# A nanobody against an archaeal DUF1801 domain-containing protein

Target, a DUF1801 domain-containing protein from Archaea: MLRRLRRTIQAAAPDAEEVLSYGMPAFRQRRILVYFAAFKDHCSLFVGSAGVRRQFSAELGPFMTGKGTARFTPDRPLPARLVTRIVKARVAEIAVRRAT

Starting nanobody, numbered sequentially along the chain: QVQLQESGGGLVQAGGSLRLSCTASGRISSDFTMGWFRQAPGKEREFVATVMWDLGITDYADSVKGRFTISRDNAKNTVYLQMNSLKPEDTAVYYCAANDDFTDGYGGDVDYWGQGTQVTVSS

Predicted starting complex, target first:
Amino acid sequence: MLRRLRRTIQAAAPDAEEVLSYGMPAFRQRRILVYFAAFKDHCSLFVGSAGVRRQFSAELGPFMTGKGTARFTPDRPLPARLVTRIVKARVAEIAVRRAT
Amino acid sequence: QVQLQESGGGLVQAGGSLRLSCTASGRISSDFTMGWFRQAPGKEREFVATVMWDLGITDYADSVKGRFTISRDNAKNTVYLQMNSLKPEDTAVYYCAANDDFTDGYGGDVDYWGQGTQVTVSS
Repeated sequence: MLRRLRRTIQAAAPDAEEVLSYGMPAFRQRRILVYFAAFKDHCSLFVGSAGVRRQFSAELGPFMTGKGTARFTPDRPLPARLVTRIVKARVAEIAVRRAT
Repeated sequence: QVQLQESGGGLVQAGGSLRLSCTASGRISSDFTMGWFRQAPGKEREFVATVMWDLGITDYADSVKGRFTISRDNAKNTVYLQMNSLKPEDTAVYYCAANDDFTDGYGGDVDYWGQGTQVTVSS
């Protein structure tokens, strides 16, 4: 499950780098795109951007467990298309900010 | 349009302590993150510590773990860096850094920099 999530994010943001941030796995392209983690019985995708959370609130709602974290399992996966759209929306959000 | 005001720098003997403060003013969002970088003479600016405004999660450079503590006062839009067990190699200009975006700042893509405050640790 985590391997597919990584591939989906990488395909959506090919210039992004997988890093550790706050001790958590994340992808960064200039700024953090998302955090992600695997646990014994589920995976989590942390969507920290308030703007992206608002844009996808209806689709994320069934997976949300609070404060920007989407929880998913093999029985209830996050659709790859949704992950792709979230990552691309965050990339676009970052791209309109001035580079320094 | 955020202004960062640093304070608390100075001269201290090795083994001593200092507390830096940085207050953010202006247009501040809930996604705001704050942290500290430092630059010693002849070196590149390096990450020291960060705190996520919304989640309160902190992270530190390996060279300061266990000695420095970052904390925040949300009511005052202020972040503190408590520096204990100071060493001569901690001597640097310390810069407050802030982003009005959800990010960690490790890559140096920072929206706002403070003017810097000098910390000098004598042996």

All structures and binding outcomes here are predictions from modelled complexes, not measurements.

## 1. Binder positions 50 and 101

With arginine in place of Thr50 in CDR2 and serine in place of Asp101 in CDR3, the first variant ranked far below the starting design. Thr50 had packed against and hydrogen-bonded to target Tyr22, while Asp101 had formed salt bridges with target Arg31, Arg90 and Arg97. The variant could not be placed reliably on the target. Crowding at Tyr22 or the loss of a complementary charge could each have been responsible.

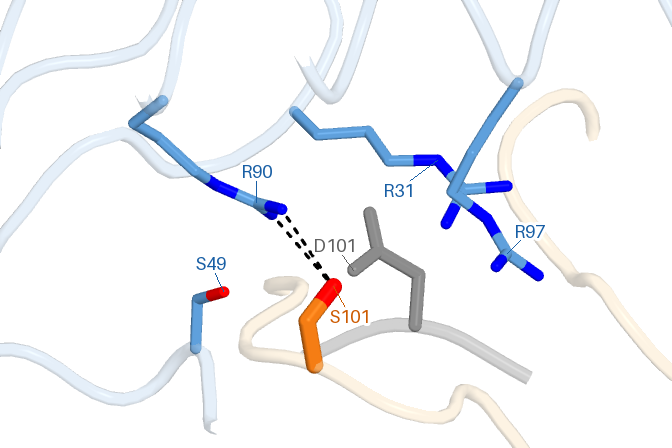
Serine in place of binder Asp101 near target Arg31, Arg90 and Arg97, with the old side chain gray, the new one orange and target residues blue. These views use one predicted model apiece and draw its polar contacts as dashes; the text follows the consensus of the predictions, so the two can differ.

## 2. Binder position 103

Serine in place of Thr103, in CDR3, improved the modelled interface. Threonine had rested against target Arg31 and hydrogen-bonded to the backbone of target Ile32; serine instead used its own backbone to bond to target Tyr22. Nearby, the backbone of binder Phe102 gained a hydrogen bond to target Tyr35, and binder Asp101 packed against target Arg90. Removing a methyl group may have let the loop settle more closely. This variant became the running best.

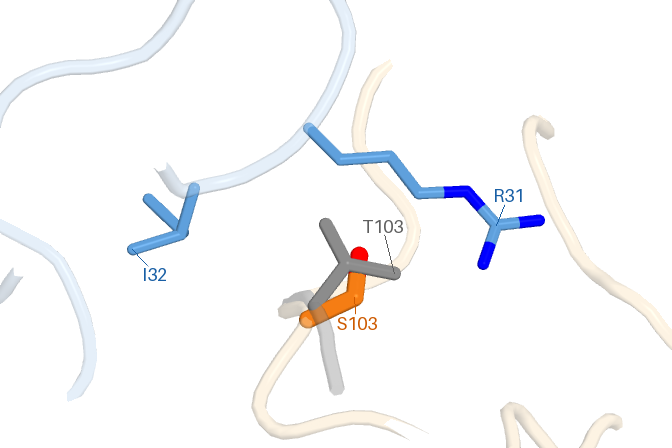
Serine in place of binder Thr103, with target Arg31 and Ile32.

## 3. Binder positions 59 and 99

A variant carrying glutamate in place of Asp59 (CDR2) and proline in place of Asn99 (CDR3) scored far below the running best. Asp59 had touched target Tyr22 and hydrogen-bonded to its backbone, and Asn99 had hydrogen-bonded to target Arg31. No dependable binding arrangement emerged. Glutamate may have reached too far, or proline may have distorted the loop while removing a polar side chain.

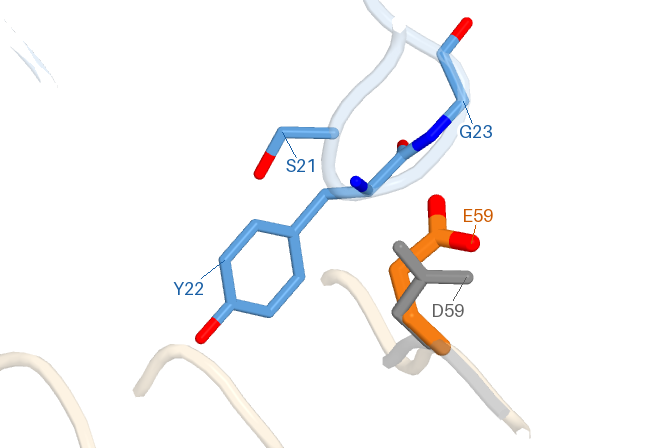
Glutamate in place of binder Asp59, laid onto the earlier design's pose beside target Ser21, Tyr22 and Gly23.

## 4. Binder positions 59 and 103

Tyrosine in place of Asp59, together with arginine in place of Ser103, was predicted to be very harmful. Both original residues had hydrogen-bonded with target Tyr22, and the variant's position on the target was uncertain. Either large replacement might have crowded this site, and arginine also brought positive charge toward an already basic surface.

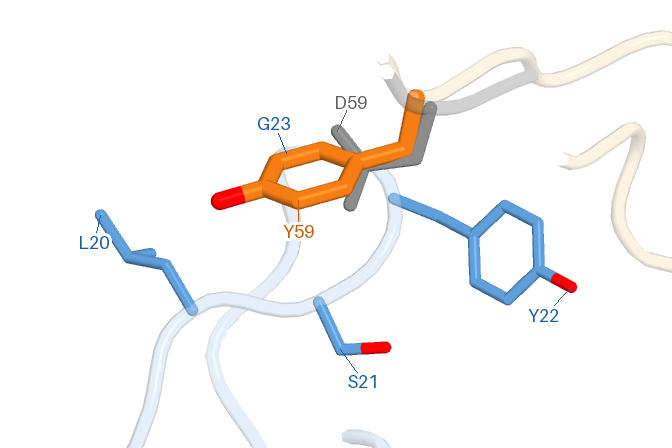
Tyrosine in place of binder Asp59, laid onto the earlier design's pose near target Leu20, Ser21, Tyr22 and Gly23.

## 5. Binder positions 54 and 102

The pairing of asparagine in place of Asp54 (CDR2) with tyrosine in place of Phe102 (CDR3) ranked about level with the running best. Asparagine gave up the salt bridge to target Lys67 and found no lasting partner. Tyrosine preserved the packing against target Phe46 and Gly48, along with the backbone hydrogen bonds to target Tyr35 and Gly48. Binder Asp31 and Ser103 gained hydrogen bonds to the target backbone. The site seemed to accept either aromatic ring, though gains and losses may have cancelled. Neither mutation was kept.

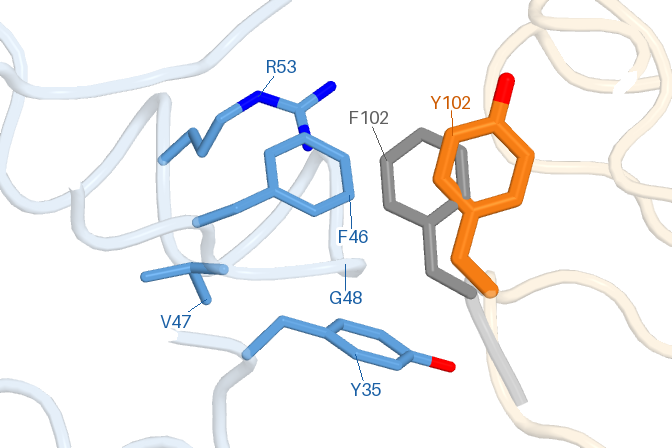
Tyrosine in place of binder Phe102, with target Tyr35, Phe46, Gly48 and Arg53.

## 6. Binder positions 55 and 99

With valine in place of Leu55 (CDR2) and glutamate in place of Asn99, the design came out far behind in the prediction. Leucine had packed against target Phe46, and asparagine had bonded to target Arg31. The new complex was too uncertain to interpret. The shorter valine may have fallen short of the ring, or glutamate may have fitted poorly beside binder Asp100 and Asp101.

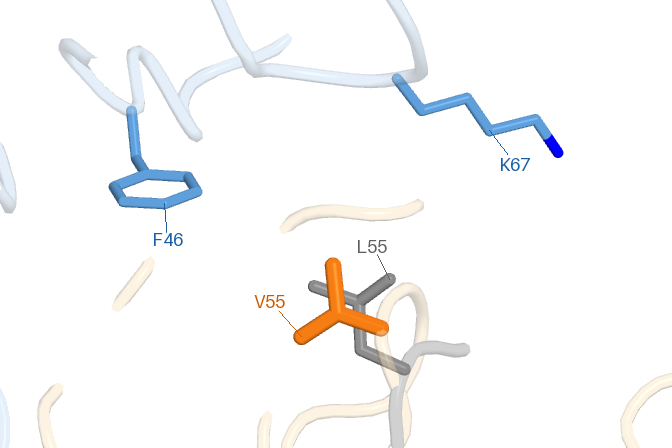
Valine in place of binder Leu55, with target Phe46 and Lys67.

## 7. Binder positions 50 and 101

Leucine in place of Thr50 and asparagine in place of Asp101 made the modelled interface deteriorate sharply, leaving no well-defined complex. Leucine could not supply threonine's hydrogen bond to target Tyr22. Asparagine resembled aspartate in shape but lacked the charge that had paired with target Arg31, Arg90 and Arg97. As in the first variant, the two positions changed together, so their effects could not be separated.

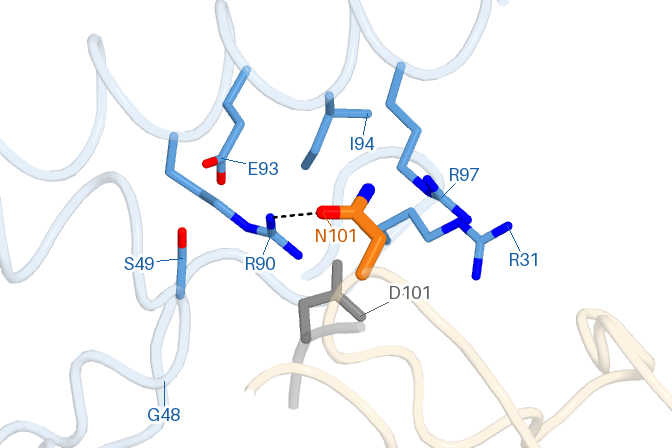
Asparagine in place of binder Asp101, with target Arg31, Arg90, Glu93 and Arg97.

## 8. Binder position 107

Threonine in place of Gly107, in CDR3, was predicted to be harmless but no real help. Glycine had made no persistent contact, whereas threonine lay against target Arg30 and hydrogen-bonded to its backbone. The added contacts did not explain the level result, and glycine was retained.

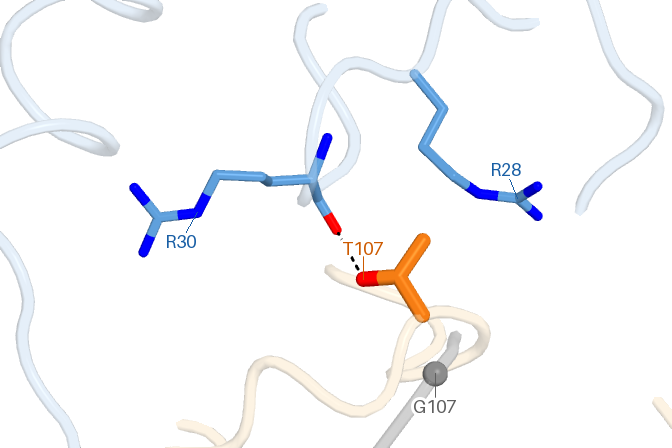
Threonine in place of binder Gly107, with target Arg28 and Arg30.

## 9. Binder position 102

On its own, serine in place of Phe102 ranked far lower than the running best. Phenylalanine had packed against target Phe46 and Gly48 while its backbone bonded to target Tyr35 and Gly48. With serine, the binder had no convincing placement. Since tyrosine had been tolerated, the likely loss was the broad ring surface, which a small polar side chain could not replace.

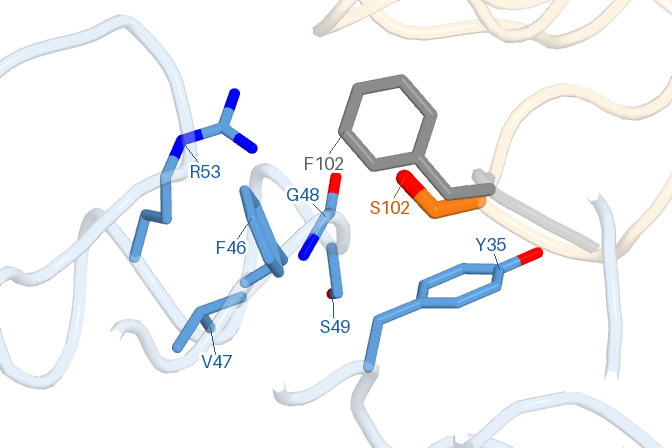
Serine in place of binder Phe102, with target Tyr35, Phe46, Gly48 and Ser49.

## 10. Binder positions 102 and 106

Serine in place of Phe102, now joined by serine in place of Tyr106 in CDR3, scored below the running best, though less severely. Ser102 kept phenylalanine's backbone bonds and still touched target Phe46 and Gly48, presumably over a smaller area. At position 106, packing against target Arg28 gave way to a hydrogen bond, and binder Asp104 lost its contacts with target Arg28 and Ile32. Binder Asp31 and Leu55 gained some packing, but why the second serine softened the setback was unclear.

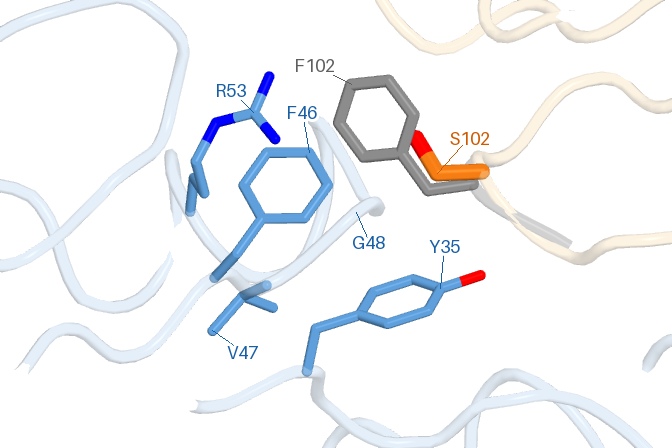
Serine in place of binder Phe102, with target Tyr35, Phe46, Gly48 and Arg53.

## 11. Binder positions 99 and 104

The variant with aspartate in place of Asn99 and tyrosine in place of Asp104, both in CDR3, fell far behind in the prediction. Asn99 had bonded to target Arg31. Asp104 had hydrogen-bonded to target Ser21, formed a salt bridge with target Arg28 and touched target Ile32. No trustworthy pose remained to show which contacts survived. Added charge in an acidic loop and added bulk at position 104 were both plausible causes.

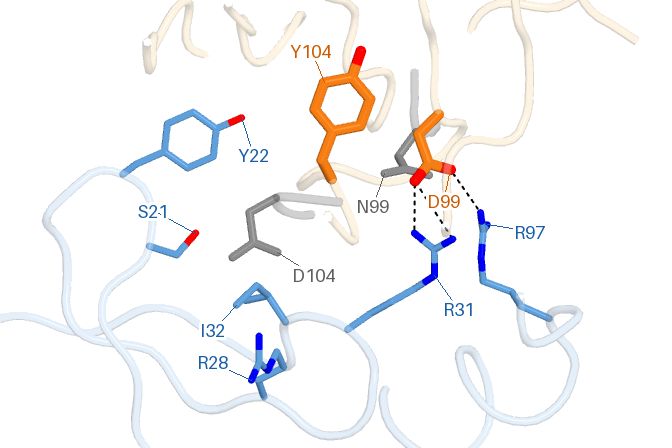
Aspartate in place of binder Asn99 and tyrosine in place of binder Asp104, with target Ser21, Tyr22, Arg28, Arg31 and Ile32.

## 12. Binder position 109

Glutamate in place of Asp109, in CDR3, ranked lower than the running best. It retained the packing and salt bridges with target Arg30 and Arg31. Elsewhere, binder Tyr106 lost touch with target Arg28, while binder Leu55 reached target Lys67. The longer side chain may have shifted the loop, suggesting that reach mattered as well as charge.

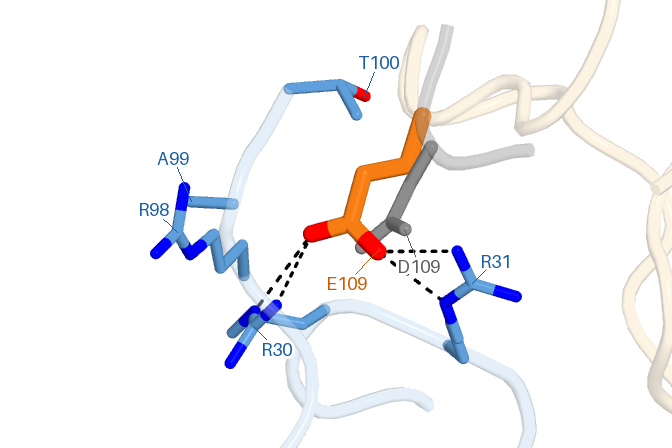
Glutamate in place of binder Asp109, with target Arg30 and Arg31.

## 13. Binder position 104

Alone, tyrosine in place of Asp104 was predicted to be harmful. It exchanged aspartate's contacts with target Ser21, Arg28 and Ile32 for packing and a backbone hydrogen bond with target Tyr22. Binder Phe102 gained packing, but binder Thr50 and Asp59 lost their hydrogen bonds to Tyr22, so the bulky ring may have disturbed an existing network. The decline was milder than in variant 11, implying that aspartate at position 99 had added to the harm there.

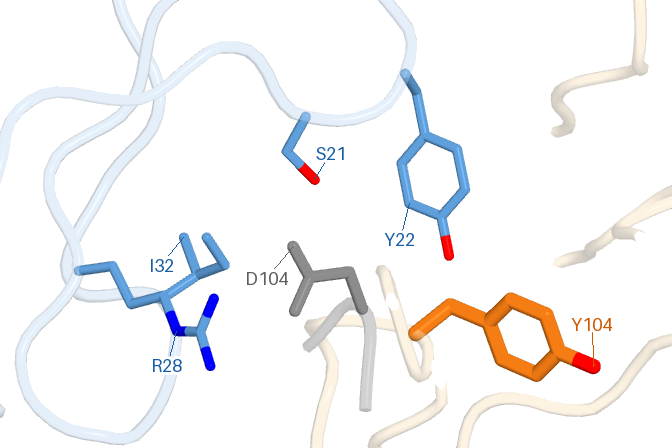
Tyrosine in place of binder Asp104, with target Ser21, Tyr22, Arg28 and Ile32.

## 14. Binder positions 31 and 57

With threonine in place of Asp31 (CDR1) and arginine in place of Ile57 (CDR2), the design came out ahead in the prediction. Threonine surrendered aspartate's contacts with target Ala50 and its salt bridge to target Arg53, and only grazed the surface. Arginine kept isoleucine's packing against target Tyr22, added a hydrogen bond to that residue's backbone and extended to target Met24. The backbone of binder Asp109 also gained a bond to target Arg31. Arginine's long chain and polar tip offered the likelier explanation, although neither mutation was tested alone. Both entered the running best.

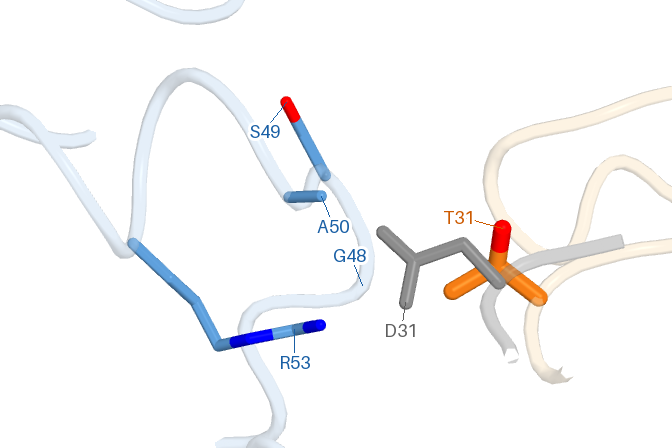
Threonine in place of binder Asp31, with target Gly48, Ser49, Ala50 and Arg53.

## 15. Binder positions 102 and 106

The modelled interface deteriorated with alanine in place of Phe102 and phenylalanine in place of Tyr106. Alanine stayed against target Gly48 and made a backbone bond to it, but the bond to target Tyr35 disappeared. Phe106 did not maintain tyrosine's packing against target Arg28, and binder Asp59 lost its bond to target Tyr22. New packing elsewhere did not compensate. The result fitted a preference for a ring at position 102, though the missing hydroxyl at 106 may have contributed. Both mutations were dropped.

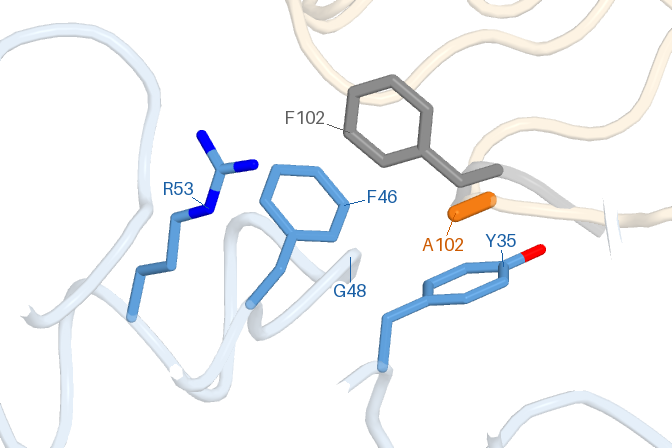
Alanine in place of binder Phe102, with target Tyr35, Phe46, Gly48 and Arg53.

## 16. Binder positions 53 and 104

Phenylalanine in place of Trp53 (CDR2), combined with proline in place of Asp104, scored above the running best. Neither ring at position 53 held a steady contact. Proline kept the packing against target Tyr22 but gave up aspartate's contacts with target Ser21, Arg28 and Ile32, and binder Ser103 lost its bond to Tyr22. In exchange, binder Met52 reached target Phe46, binder Asp54 paired with target Arg53, and binder Phe102 touched target Ala50.

The acid at position 104 was thus dispensable in this setting. Compact, rigid proline may have shaped the loop without tyrosine's crowding, or the smaller ring at 53 may have let CDR2 settle. Both mutations were kept.

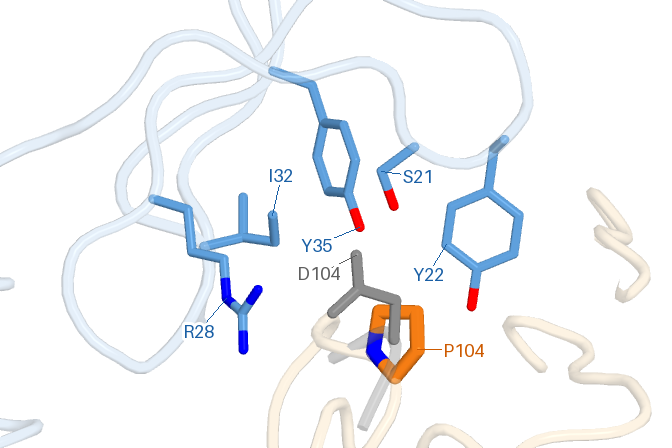
Proline in place of binder Asp104, with target Ser21, Tyr22, Arg28 and Ile32.

## The resulting design

Variant 16 was the best overall, carrying Thr31, Phe53, Arg57, Ser103 and Pro104. It ranked far higher than the starting design, and its interface was predicted with moderate confidence.

Final sequence: QVQLQESGGGLVQAGGSLRLSCTASGRISSTFTMGWFRQAPGKEREFVATVMFDLGRTDYADSVKGRFTISRDNAKNTVYLQMNSLKPEDTAVYYCAANDDFSPGYGGDVDYWGQGTQVTVSS

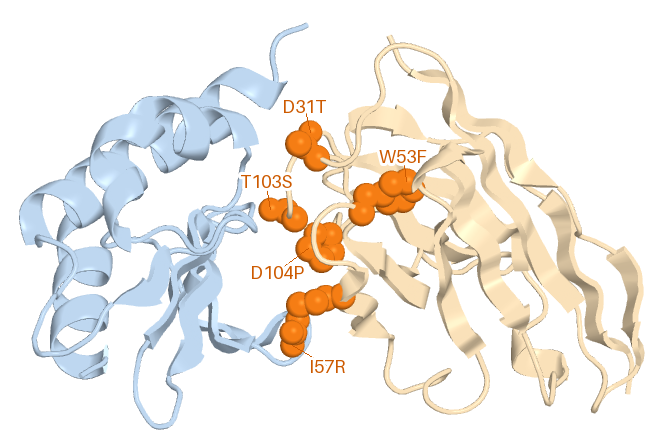
The whole final complex, with the target pale blue, the binder pale orange and the side chains that differ from the start as orange spheres.

## What the predictions favored

The predictions favored a binder that surrounded target Tyr22 with Thr50, Met52, Arg57, Asp59 and Pro104, combining packing with hydrogen bonds from the polar residues. Beside target Phe46 and Gly48, they favored an aromatic ring at binder position 102, supported by nonpolar Met52 and Leu55. The target's basic patch of Arg30, Arg31, Arg90 and Arg97 was matched by short acids at binder positions 101, 109 and 111, with neutral Asn99 alongside. Within CDR3, a small serine suited position 103, and compact proline appeared to suit 104.

The clearest changes to avoid were a small side chain at binder position 102, a bulky tyrosine at 104 and a longer acid at 109. Replacing binder Thr50, Leu55, Asp59, Asn99 or Asp101 also accompanied large predicted losses, but always in paired mutations, so the case for keeping each was less direct.